Designing a nanobody against a sigma factor-like DNA-binding protein

The target is a sigma factor-like helix-turn-helix DNA-binding protein from Bacillaceae, possibly just one domain of it. Its site is largely helical and mixes aromatic, aliphatic and charged side chains. Every structure and binding effect described here comes from computation, and none has been measured in a laboratory.

Target sequence: MGAVSIDIAANGRRLESAFPLHTVEGVESFLEKLVSLEELKYTAGDYDVTIWLVDFYEALYEAKLSQAEKKIVYFLYFEGYRQKDLTEMFGYHKNTVNTLKKRAILKLAKYYDEIRQLEVNF

Starting nanobody: EVQLVESGGGLVQPGGSLRLSCAASGRTRSVLVMAWFRQAPGQEREFVAGIILLLDSTLYADSVRGRFTNSRDNSKNTLYLQMNSLRAEDTAVYYCAAAIFRRGSEKESADAYDYWGQGTLVTVSS

Predicted complex (target, then binder):
């Protein structure tokens, strides 16, 4: 375990270097690794991973997700449900969960792209 | 780190009402779940009510469902517990709790929570 000193702007740049969160692919990859990153925090004591997780949790509040989109992200990635489980739980059409997931991921990527643009221009 | 301060406890008659407040400060934007627990003398802390902050989704223990209401203000820094139709068995110290990172943990378990307040005493007595 190493000591880490990070400000918010530097933290955002380091997270984006490890996961290019301004892209759909980057956000999806981070979400799919969320549980593994949390486990690495607890087993290895990696403060960079802790800061990345805290920063991403803030993004979930700020990215203008709809309530349905928040619900899908929460249950898929924080609780580990499968898409078919959520289809049954919520009475959705078979494609609705995937559609909501994709929209949430796009909104998160746009949020990070806006932050990236602000940091470049400042 | 998150600091939690409860208030609003007191003495009330059976059938009465109280409203508890939990003021949160510090790194509150990373908090995923907040909850109320209570502890009567000689007993373990017991889950009362919780809220998944991302979803504004509330959870209640069966013993309080329909009588207690969890809510928060527009700033999202203060959690409230409205307690109606109070009974003698509701007498306890009430604690506010917050979780930042919890995986695989039951939200009704005290072990799921990282930060705790000092507690506020509620006494329901004639």
């Amino acid at each position: 375990m190493g000591a880490v000193s990070i400000d918010i702007a530097a933290n955002g740049r380091r997270l984006e270097s490890a996961f290019p969160l301004h892209t759909v692919e980057g956000v999806e990859s981070f979400l799919e690794k969320l549980v593994s990153l949390e486990e690495l925090k607890y087993t290895a004591g990696d403060y960079d991973v802790t800061i990345w997780l805290v920063d991403f949790y803030e993004a979930l509040y700020e990215a203008k997700l709809s309530q349905a989109e928040k619900k899908i992200v929460y249950f898929l990635y924080f609780e580990g449900y499968r898409q078919k489980d959520l289809t049954e739980m919520f009475g959705y059409h078979k494609n609705t969960v995937n559609t909501l997931k994709k929209r949430a991921i796009l909104k998160l990527a746009k949020y990070y792209d806006e932050i990236r643009q602000l940091e470049v221009n400042f | 780190e998150v600091q939690l301060v409860e208030s609003g406890g007191g003495l009330v008659q059976p059938g009465g009402s109280l409203r508890l407040s939990c003021a949160a400060s510090g790194r509150t934007r990373s908090v995923l779940v907040m909850a109320w627990f209570r502890q009567a003398p000689g007993q373990e802390r017991e889950f009362v009510a919780g809220i998944i902050l991302l979803l504004d989704s509330t959870l209640y223990a069966d013993s309080v469902r329909g009588r207690f209401t969890n809510s928060r203000d527009n700033s999202k820094n203060t959690l409230y517990l409205q307690m109606n139709s109070l009974r003698a068995e509701d007498t306890a110290v009430y604690y506010c709790a917050a979780a930042i990172f919890r995986r695989g943990s039951e939200k009704e378990s005290a072990d799921a929570y990282d930060y705790w307040g000092q507690g506020t005493l509620v006494t329901v007595s004639s």

Numbering runs sequentially along each chain, without an antibody scheme. Mutations are always in the binder, and target residues are labelled as such. Each variant is built on the best design so far, the incumbent, and compared with it.

1. Are Leu54Val and Phe101Trp likely to make the binder stickier? Prediction: no, far less sticky. In the starting design, Leu54 of CDR2 rests against target Leu60, Tyr61 and Lys70, while Phe101 of CDR3 meets target Lys41, Thr50, Leu53 and Tyr57. The variant cannot be placed reliably. Valine may be too short or tryptophan too bulky, but the pair does not tell us which.

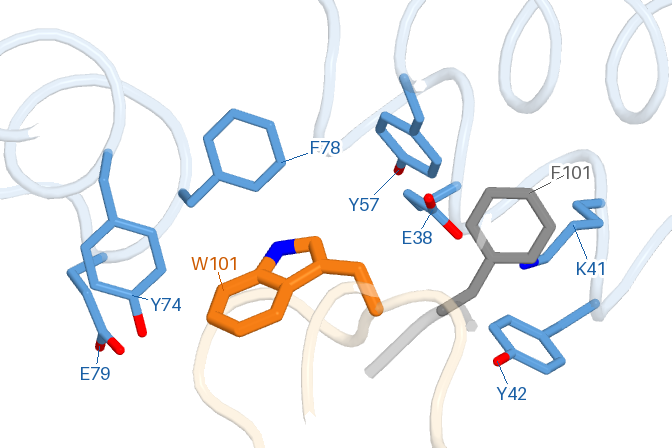
Phe101Trp near target Lys41, Tyr57 and Phe78, with the old side chain gray, the new one orange and the target's residues blue. Dashes in these pictures mark polar contacts in a single prediction; the description keeps to bonds found in a majority of the models.

2. How does Leu54Ala with Phe101Tyr stack up against the incumbent? Prediction: far behind it. Again no dependable complex emerges. Alanine removes most of the hydrocarbon that lay against target Leu60 and Tyr61, and tyrosine adds a hydroxyl that needs a polar partner. Either could be costly.

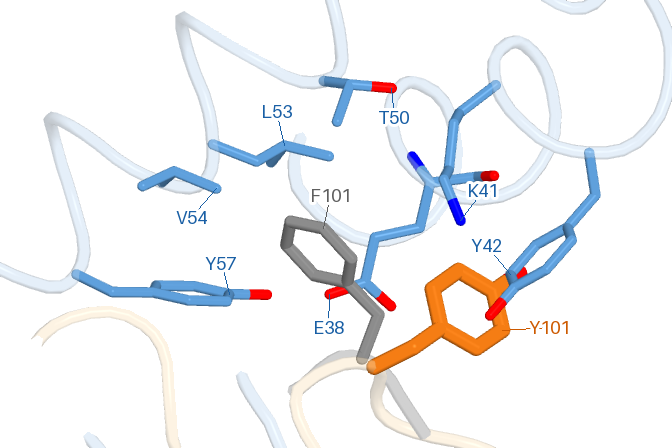
Phe101Tyr, laid onto the earlier design's pose, near target Thr50, Leu53 and Tyr57.

3. Should we worry that Arg29Leu and Ser105Ala might wreck binding? Prediction: no, they should enhance it. Arg29 in CDR1 touches target Glu58 and forms a salt bridge with target Glu62. Leucine gives up the bridge, keeps the first contact and adds target Val54, although binder Leu32 loses target Tyr57. Nonpolar contact may be worth more here than the ion pair. Position 105 has no lasting contact before or after, but could act through loop shape. Both mutations are carried forward.

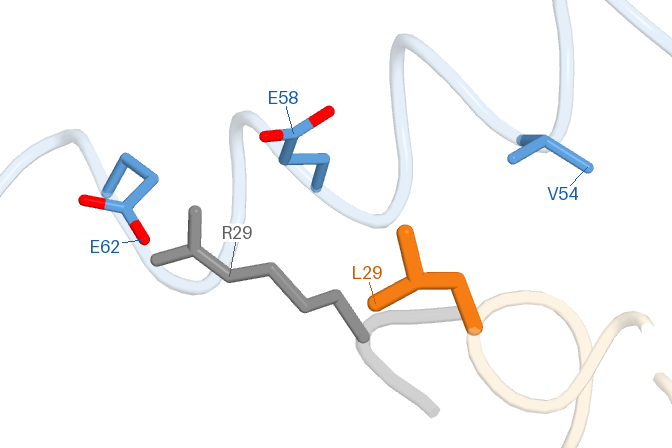
Arg29Leu beside target Val54, Glu58 and Glu62.

4. With Leu29Thr and Phe101Val, is binding tightened or loosened? Prediction: loosened, by the look of it. Thr29 only grazes target Val54 and Tyr57. Phe101, which in this incumbent lies against target Leu34, Val35, Glu38 and Phe78, becomes a valine that just brushes target Glu38. Both replacements are probably too short to fill the space.

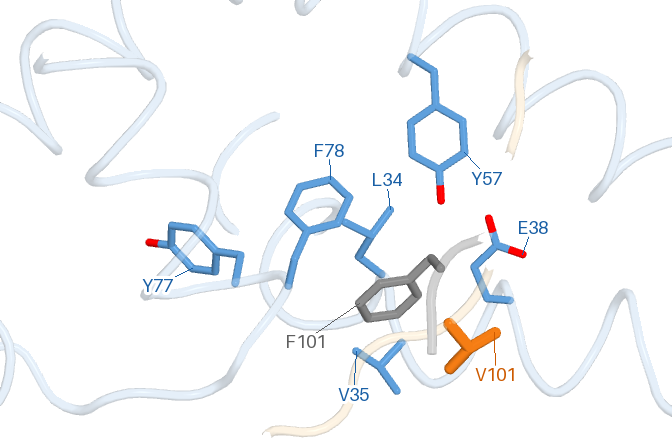
Phe101Val with target Leu34, Val35, Glu38 and Phe78.

5. Is the variant with Ile52Leu and Arg103His worse at binding than the incumbent? Prediction: yes, much worse. Ile52 in CDR2 leans on target Tyr74. Arg103 in CDR3 reaches target Val35, Glu79 and Gly80 and hydrogen-bonds to the backbone of target Tyr77. Histidine lacks that reach and leucine branches differently from isoleucine, but with the variant's position uncertain, neither can be singled out.

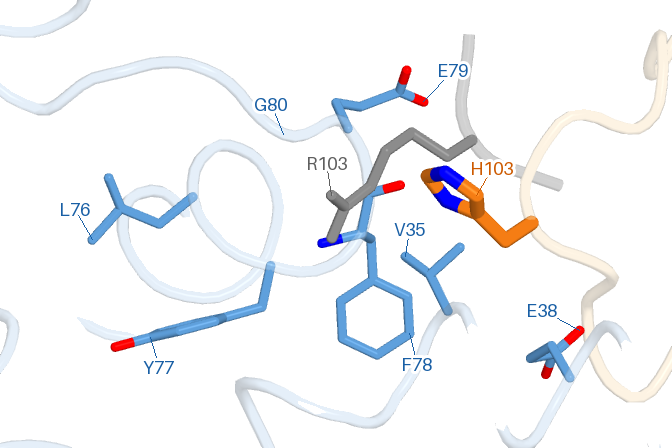
Arg103His near target Val35, Tyr77, Glu79 and Gly80.

6. Are Leu32Gln and Leu55Gly likely to make the binder stickier? Prediction: yes, likely stickier. Position 32 in CDR1 keeps its contact with target Phe78. Leu55 in CDR2 lies against target Lys70, Lys71 and Tyr74 and makes a backbone hydrogen bond to target Gln67, whereas glycine merely skims the area. Its neighbours gain, however: Ile52 reaches target Phe75, and Leu54 reaches target Val73 and Tyr74. Glycine may let the loop settle closer, though Gln32 could also contribute. This becomes the incumbent.

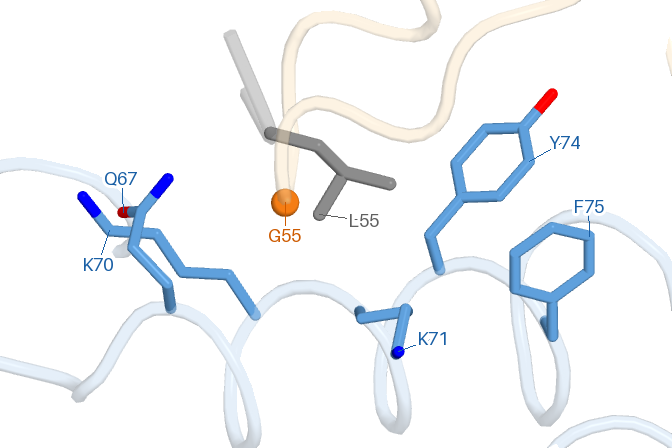
Leu55Gly facing target Gln67, Lys70, Lys71 and Tyr74.

7. How does Gly55Leu with Gly104Arg stack up against the incumbent? Prediction: behind it. Leu55 recovers its contacts and its bond to target Gln67, but Ile52 and Leu54 lose what they have just gained. In CDR3, position 104 bonds to target Glu79 through its backbone both before and after, with no new salt bridge. In this pose, Leu55 seems to compete with its neighbours for contact.

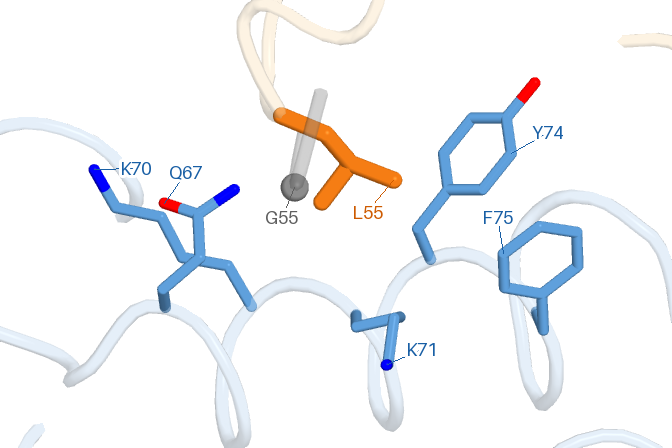
Gly55Leu facing target Gln67, Lys70, Lys71, Tyr74 and Phe75.

8. Should we worry that Arg103Leu and Gly104Arg might wreck binding? Prediction: yes, binding worsens sharply. The side chain of leucine cannot replace Arg103's hydrogen bonds to the backbone of target Tyr77 and Phe78, and arginine at 104 restricts a flexible point in the loop. No trustworthy arrangement is found, so perhaps this incumbent's pose depends on those features.

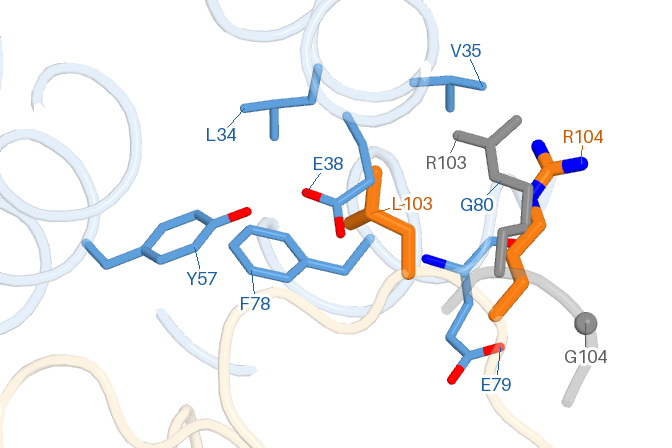
Arg103Leu and Gly104Arg near target Val35, Phe78 and Glu79.

9. With Gln32Leu and Leu53Arg, is binding tightened or loosened? Prediction: greatly loosened, with no clear docking position. Gln32 touches target Phe78, as leucine does in earlier designs. Suspicion therefore leans toward the new charge at 53 in CDR2, although the old leucine there hardly reaches target Tyr61 and the contacts do not explain so large a loss.

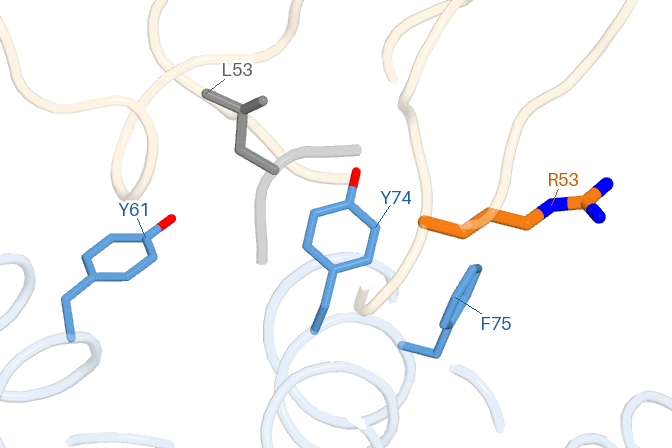
Leu53Arg, laid onto the earlier design's pose, near target Tyr61, Tyr74 and Phe75.

10. Is the variant with Gln32Glu, Gly55Leu, Arg103Leu and Gly104Arg worse at binding than the incumbent? Prediction: no, it is better, and the pose shifts. Glu32 leaves target Phe78 for target Tyr57 and Tyr74, hydrogen-bonding to the latter despite the like charge of target Glu79 nearby. Leu103 trades arginine's hydrogen bonds for contact with target Leu34, Glu38 and Leu53, while Arg104 lies against target Glu79. Leu55 covers target Lys70, Lys71, Tyr74 and Phe75, again at some cost to its neighbours, but Leu54 gains target Tyr57 and a backbone bond to target Tyr61, which Leu29 now also touches. Three of these mutations appear in the losing variants 7 and 8, so their value seems to depend on their company and the pose. All four are carried forward.

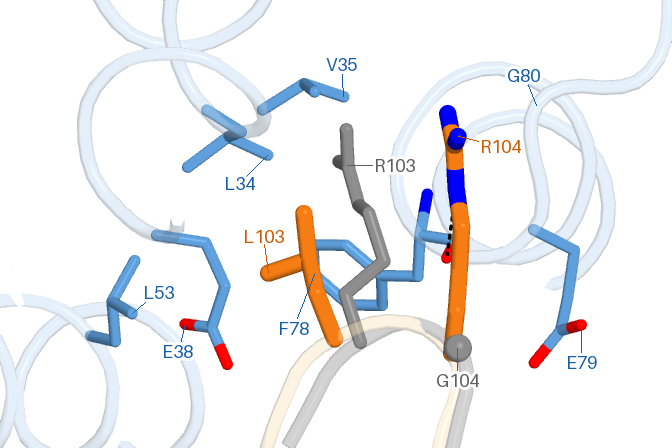
Arg103Leu and Gly104Arg, with the old binder laid onto the new pose, near target Leu34, Glu38, Leu53 and Glu79.

11. Are Arg27Leu and Glu32Asn likely to make the binder stickier? Prediction: no, far less sticky. Arg27 in CDR1 forms salt bridges with target Asp55 and Glu58, while leucine finds no stable partner. The shorter Asn32 loses target Tyr57 and the hydrogen bond to target Tyr74. Binder Leu54 and Phe101 also shed contacts, suggesting that these polar links help seat the other loops.

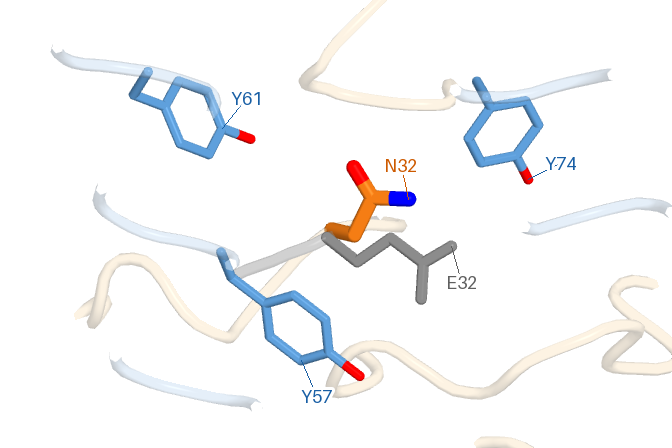
Glu32Asn among target Tyr57, Tyr61 and Tyr74.

12. How does Ile52Tyr with Leu54Asn stack up against the incumbent? Prediction: far behind it, with no convincing complex. Tyrosine may crowd the spot where Ile52 meets target Tyr74. Asparagine is close to leucine in size, but would put a polar amide against the largely nonpolar surface of target Tyr57, Leu60 and Tyr61.

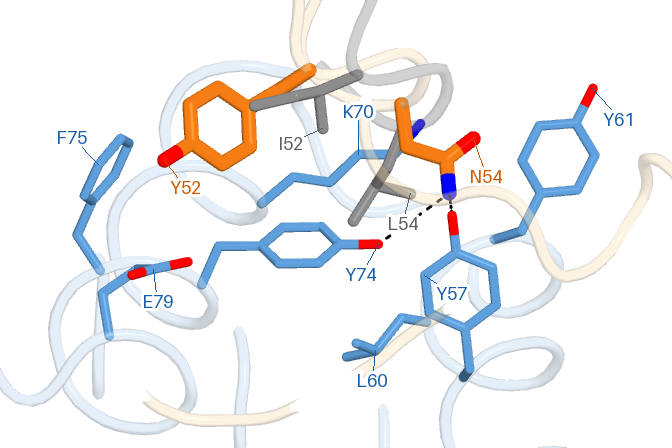
Leu54Asn and Ile52Tyr near target Tyr57, Leu60, Tyr61 and Tyr74.

13. Should we worry that Val31Leu and Ala110Pro might wreck binding? Prediction: yes, to a degree, since binding worsens. Position 31 in CDR1 only brushes target Tyr57 and Tyr61 with either side chain, and position 110 stays out of steady contact. The contacts offer no explanation, though proline might constrain CDR3 awkwardly.

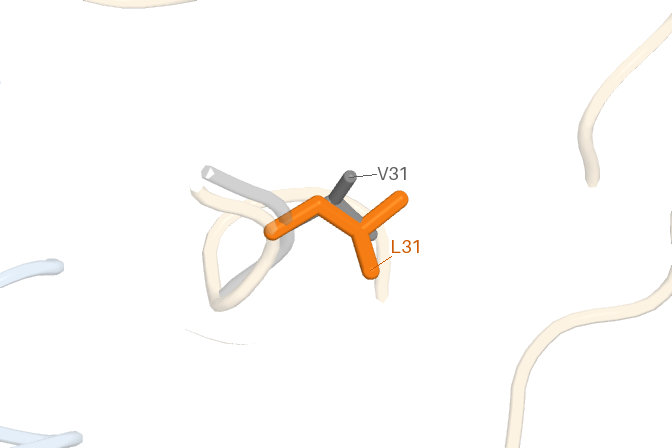
Val31Leu, with no target residue close enough to be drawn.

14. With Val31Ala and Phe101Ile, is binding tightened or loosened? Prediction: seemingly neither. Ala31 stays peripheral. Ile101 keeps phenylalanine's contacts with target Leu53, Tyr57 and Phe78 and adds target Val54, so a sizeable aliphatic side chain can apparently stand in for the ring in this pose. Contacts gained elsewhere bring no clear advantage, and the incumbent stays.

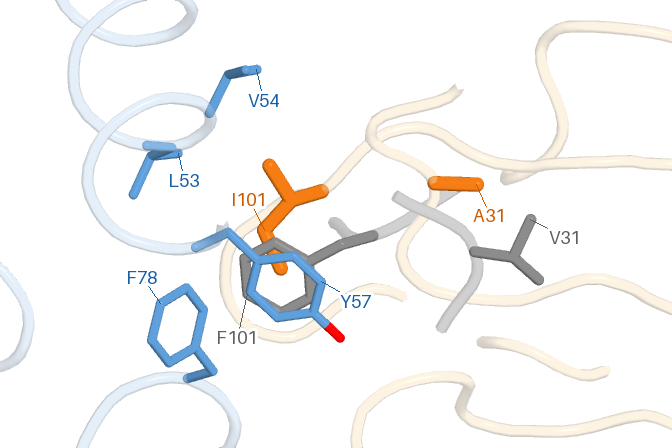
Phe101Ile and Val31Ala with target Leu53, Val54, Tyr57 and Phe78.

15. Is the variant with Leu54Arg and Ile100Gly worse at binding than the incumbent? Prediction: yes, much worse, and its placement is unresolved. Arginine would bring a positive charge into Leu54's hydrophobic niche, close to target Lys70. Ile100 only skims target Val54, but glycine there could make CDR3 floppier.

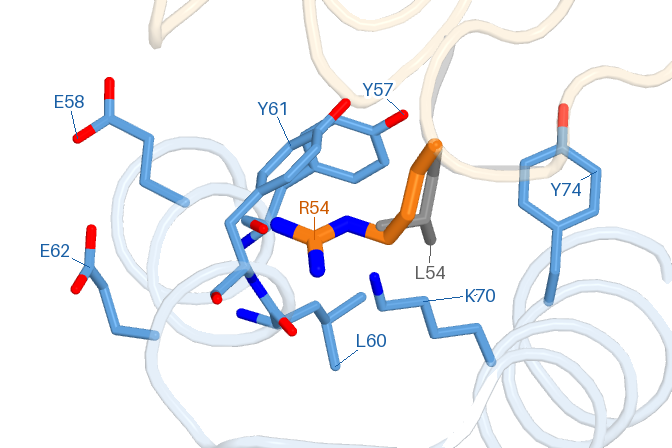
Leu54Arg, laid onto the earlier design's pose, near target Tyr57, Leu60, Tyr61 and Lys70.

16. Are Val31Arg and Leu54Met likely to make the binder stickier? Prediction: no, far less sticky. Arg31 gains a backbone hydrogen bond to target Tyr61. Met54 keeps its own bond to that residue and extends to target Val73, Tyr74 and Phe78, but no longer lies against target Tyr57 or Tyr61. Meanwhile Leu29 loses target Tyr61, and Glu32 loses target Tyr57 and its bond to target Tyr74. The new contacts apparently fail to pay for the disturbance to CDR1.

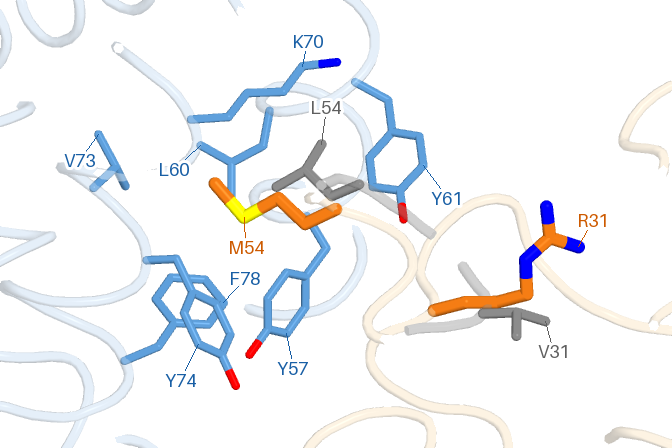
Leu54Met and Val31Arg with target Tyr57, Tyr61, Val73, Tyr74 and Phe78.

17. How does the combination of Leu29Phe, Ser30Gly, Leu54Asp and Leu55Phe stack up against the incumbent? Prediction: far behind it, without a credible docked structure. Leu29 and Ser30 both rest on target Glu58, and Leu55 on target Lys70, Lys71, Tyr74 and Phe75. Burying aspartate at 54 is a plausible culprit, but the bulkier rings or the loss of serine could matter too.

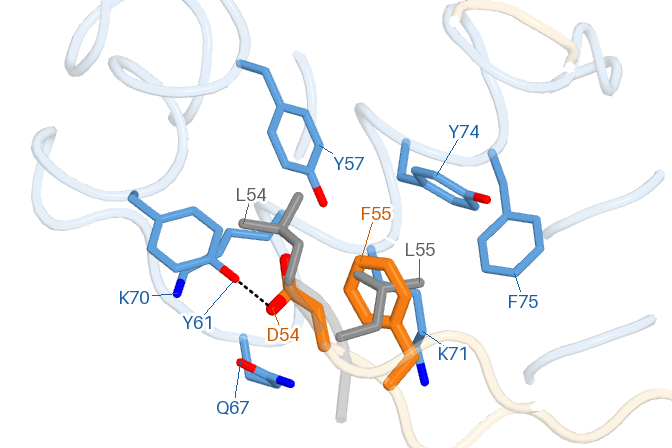
Leu55Phe and Leu54Asp near target Tyr57, Tyr61, Lys70, Tyr74 and Phe75.

The best design overall is variant 10, which has a confidently modelled interface and is predicted to bind far better than the start. It carries Arg29Leu, Leu32Glu, Arg103Leu, Gly104Arg and Ser105Ala, with position 55 back at leucine.

Final sequence: EVQLVESGGGLVQPGGSLRLSCAASGRTLSVEVMAWFRQAPGQEREFVAGIILLLDSTLYADSVRGRFTNSRDNSKNTLYLQMNSLRAEDTAVYYCAAAIFRLRAEKESADAYDYWGQGTLVTVSS

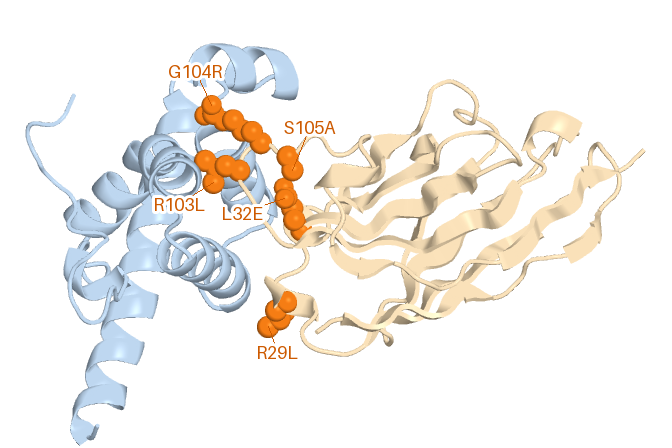
The whole final complex, with the target pale blue, the binder pale orange and the side chains that differ from the start as orange spheres.

What does this target want from a binder? The predictions favor hydrophobic side chains over its tyrosine-rich helical surface. Leu54 fits against target Tyr57, Leu60, Tyr61 and Lys70, while Ile52 and Leu55 cover target Tyr74. Phenylalanine or isoleucine at 101 meets target Leu53, Tyr57 and Phe78, Leu103 reaches target Leu34 and Leu53, and Leu29 rests on target Glu58 and Tyr61.

They also favor well-placed polar partners: Arg27 for target Asp55 and Glu58, Glu32 for the hydrogen bond to target Tyr74, and Arg104 and Lys107 beside target Glu79, with the lysine supplying the salt bridge.

Above all, the predictions argue against replacing Leu54, since every variant that does so fares far worse, albeit always alongside other mutations. With the same caveat, they discourage changing Ile52, shortening 29 or 101, enlarging 31, and giving up Arg27 and Glu32. Positions 32, 55, 103 and 104 are best judged together, because a side chain that suits one pose may not suit another.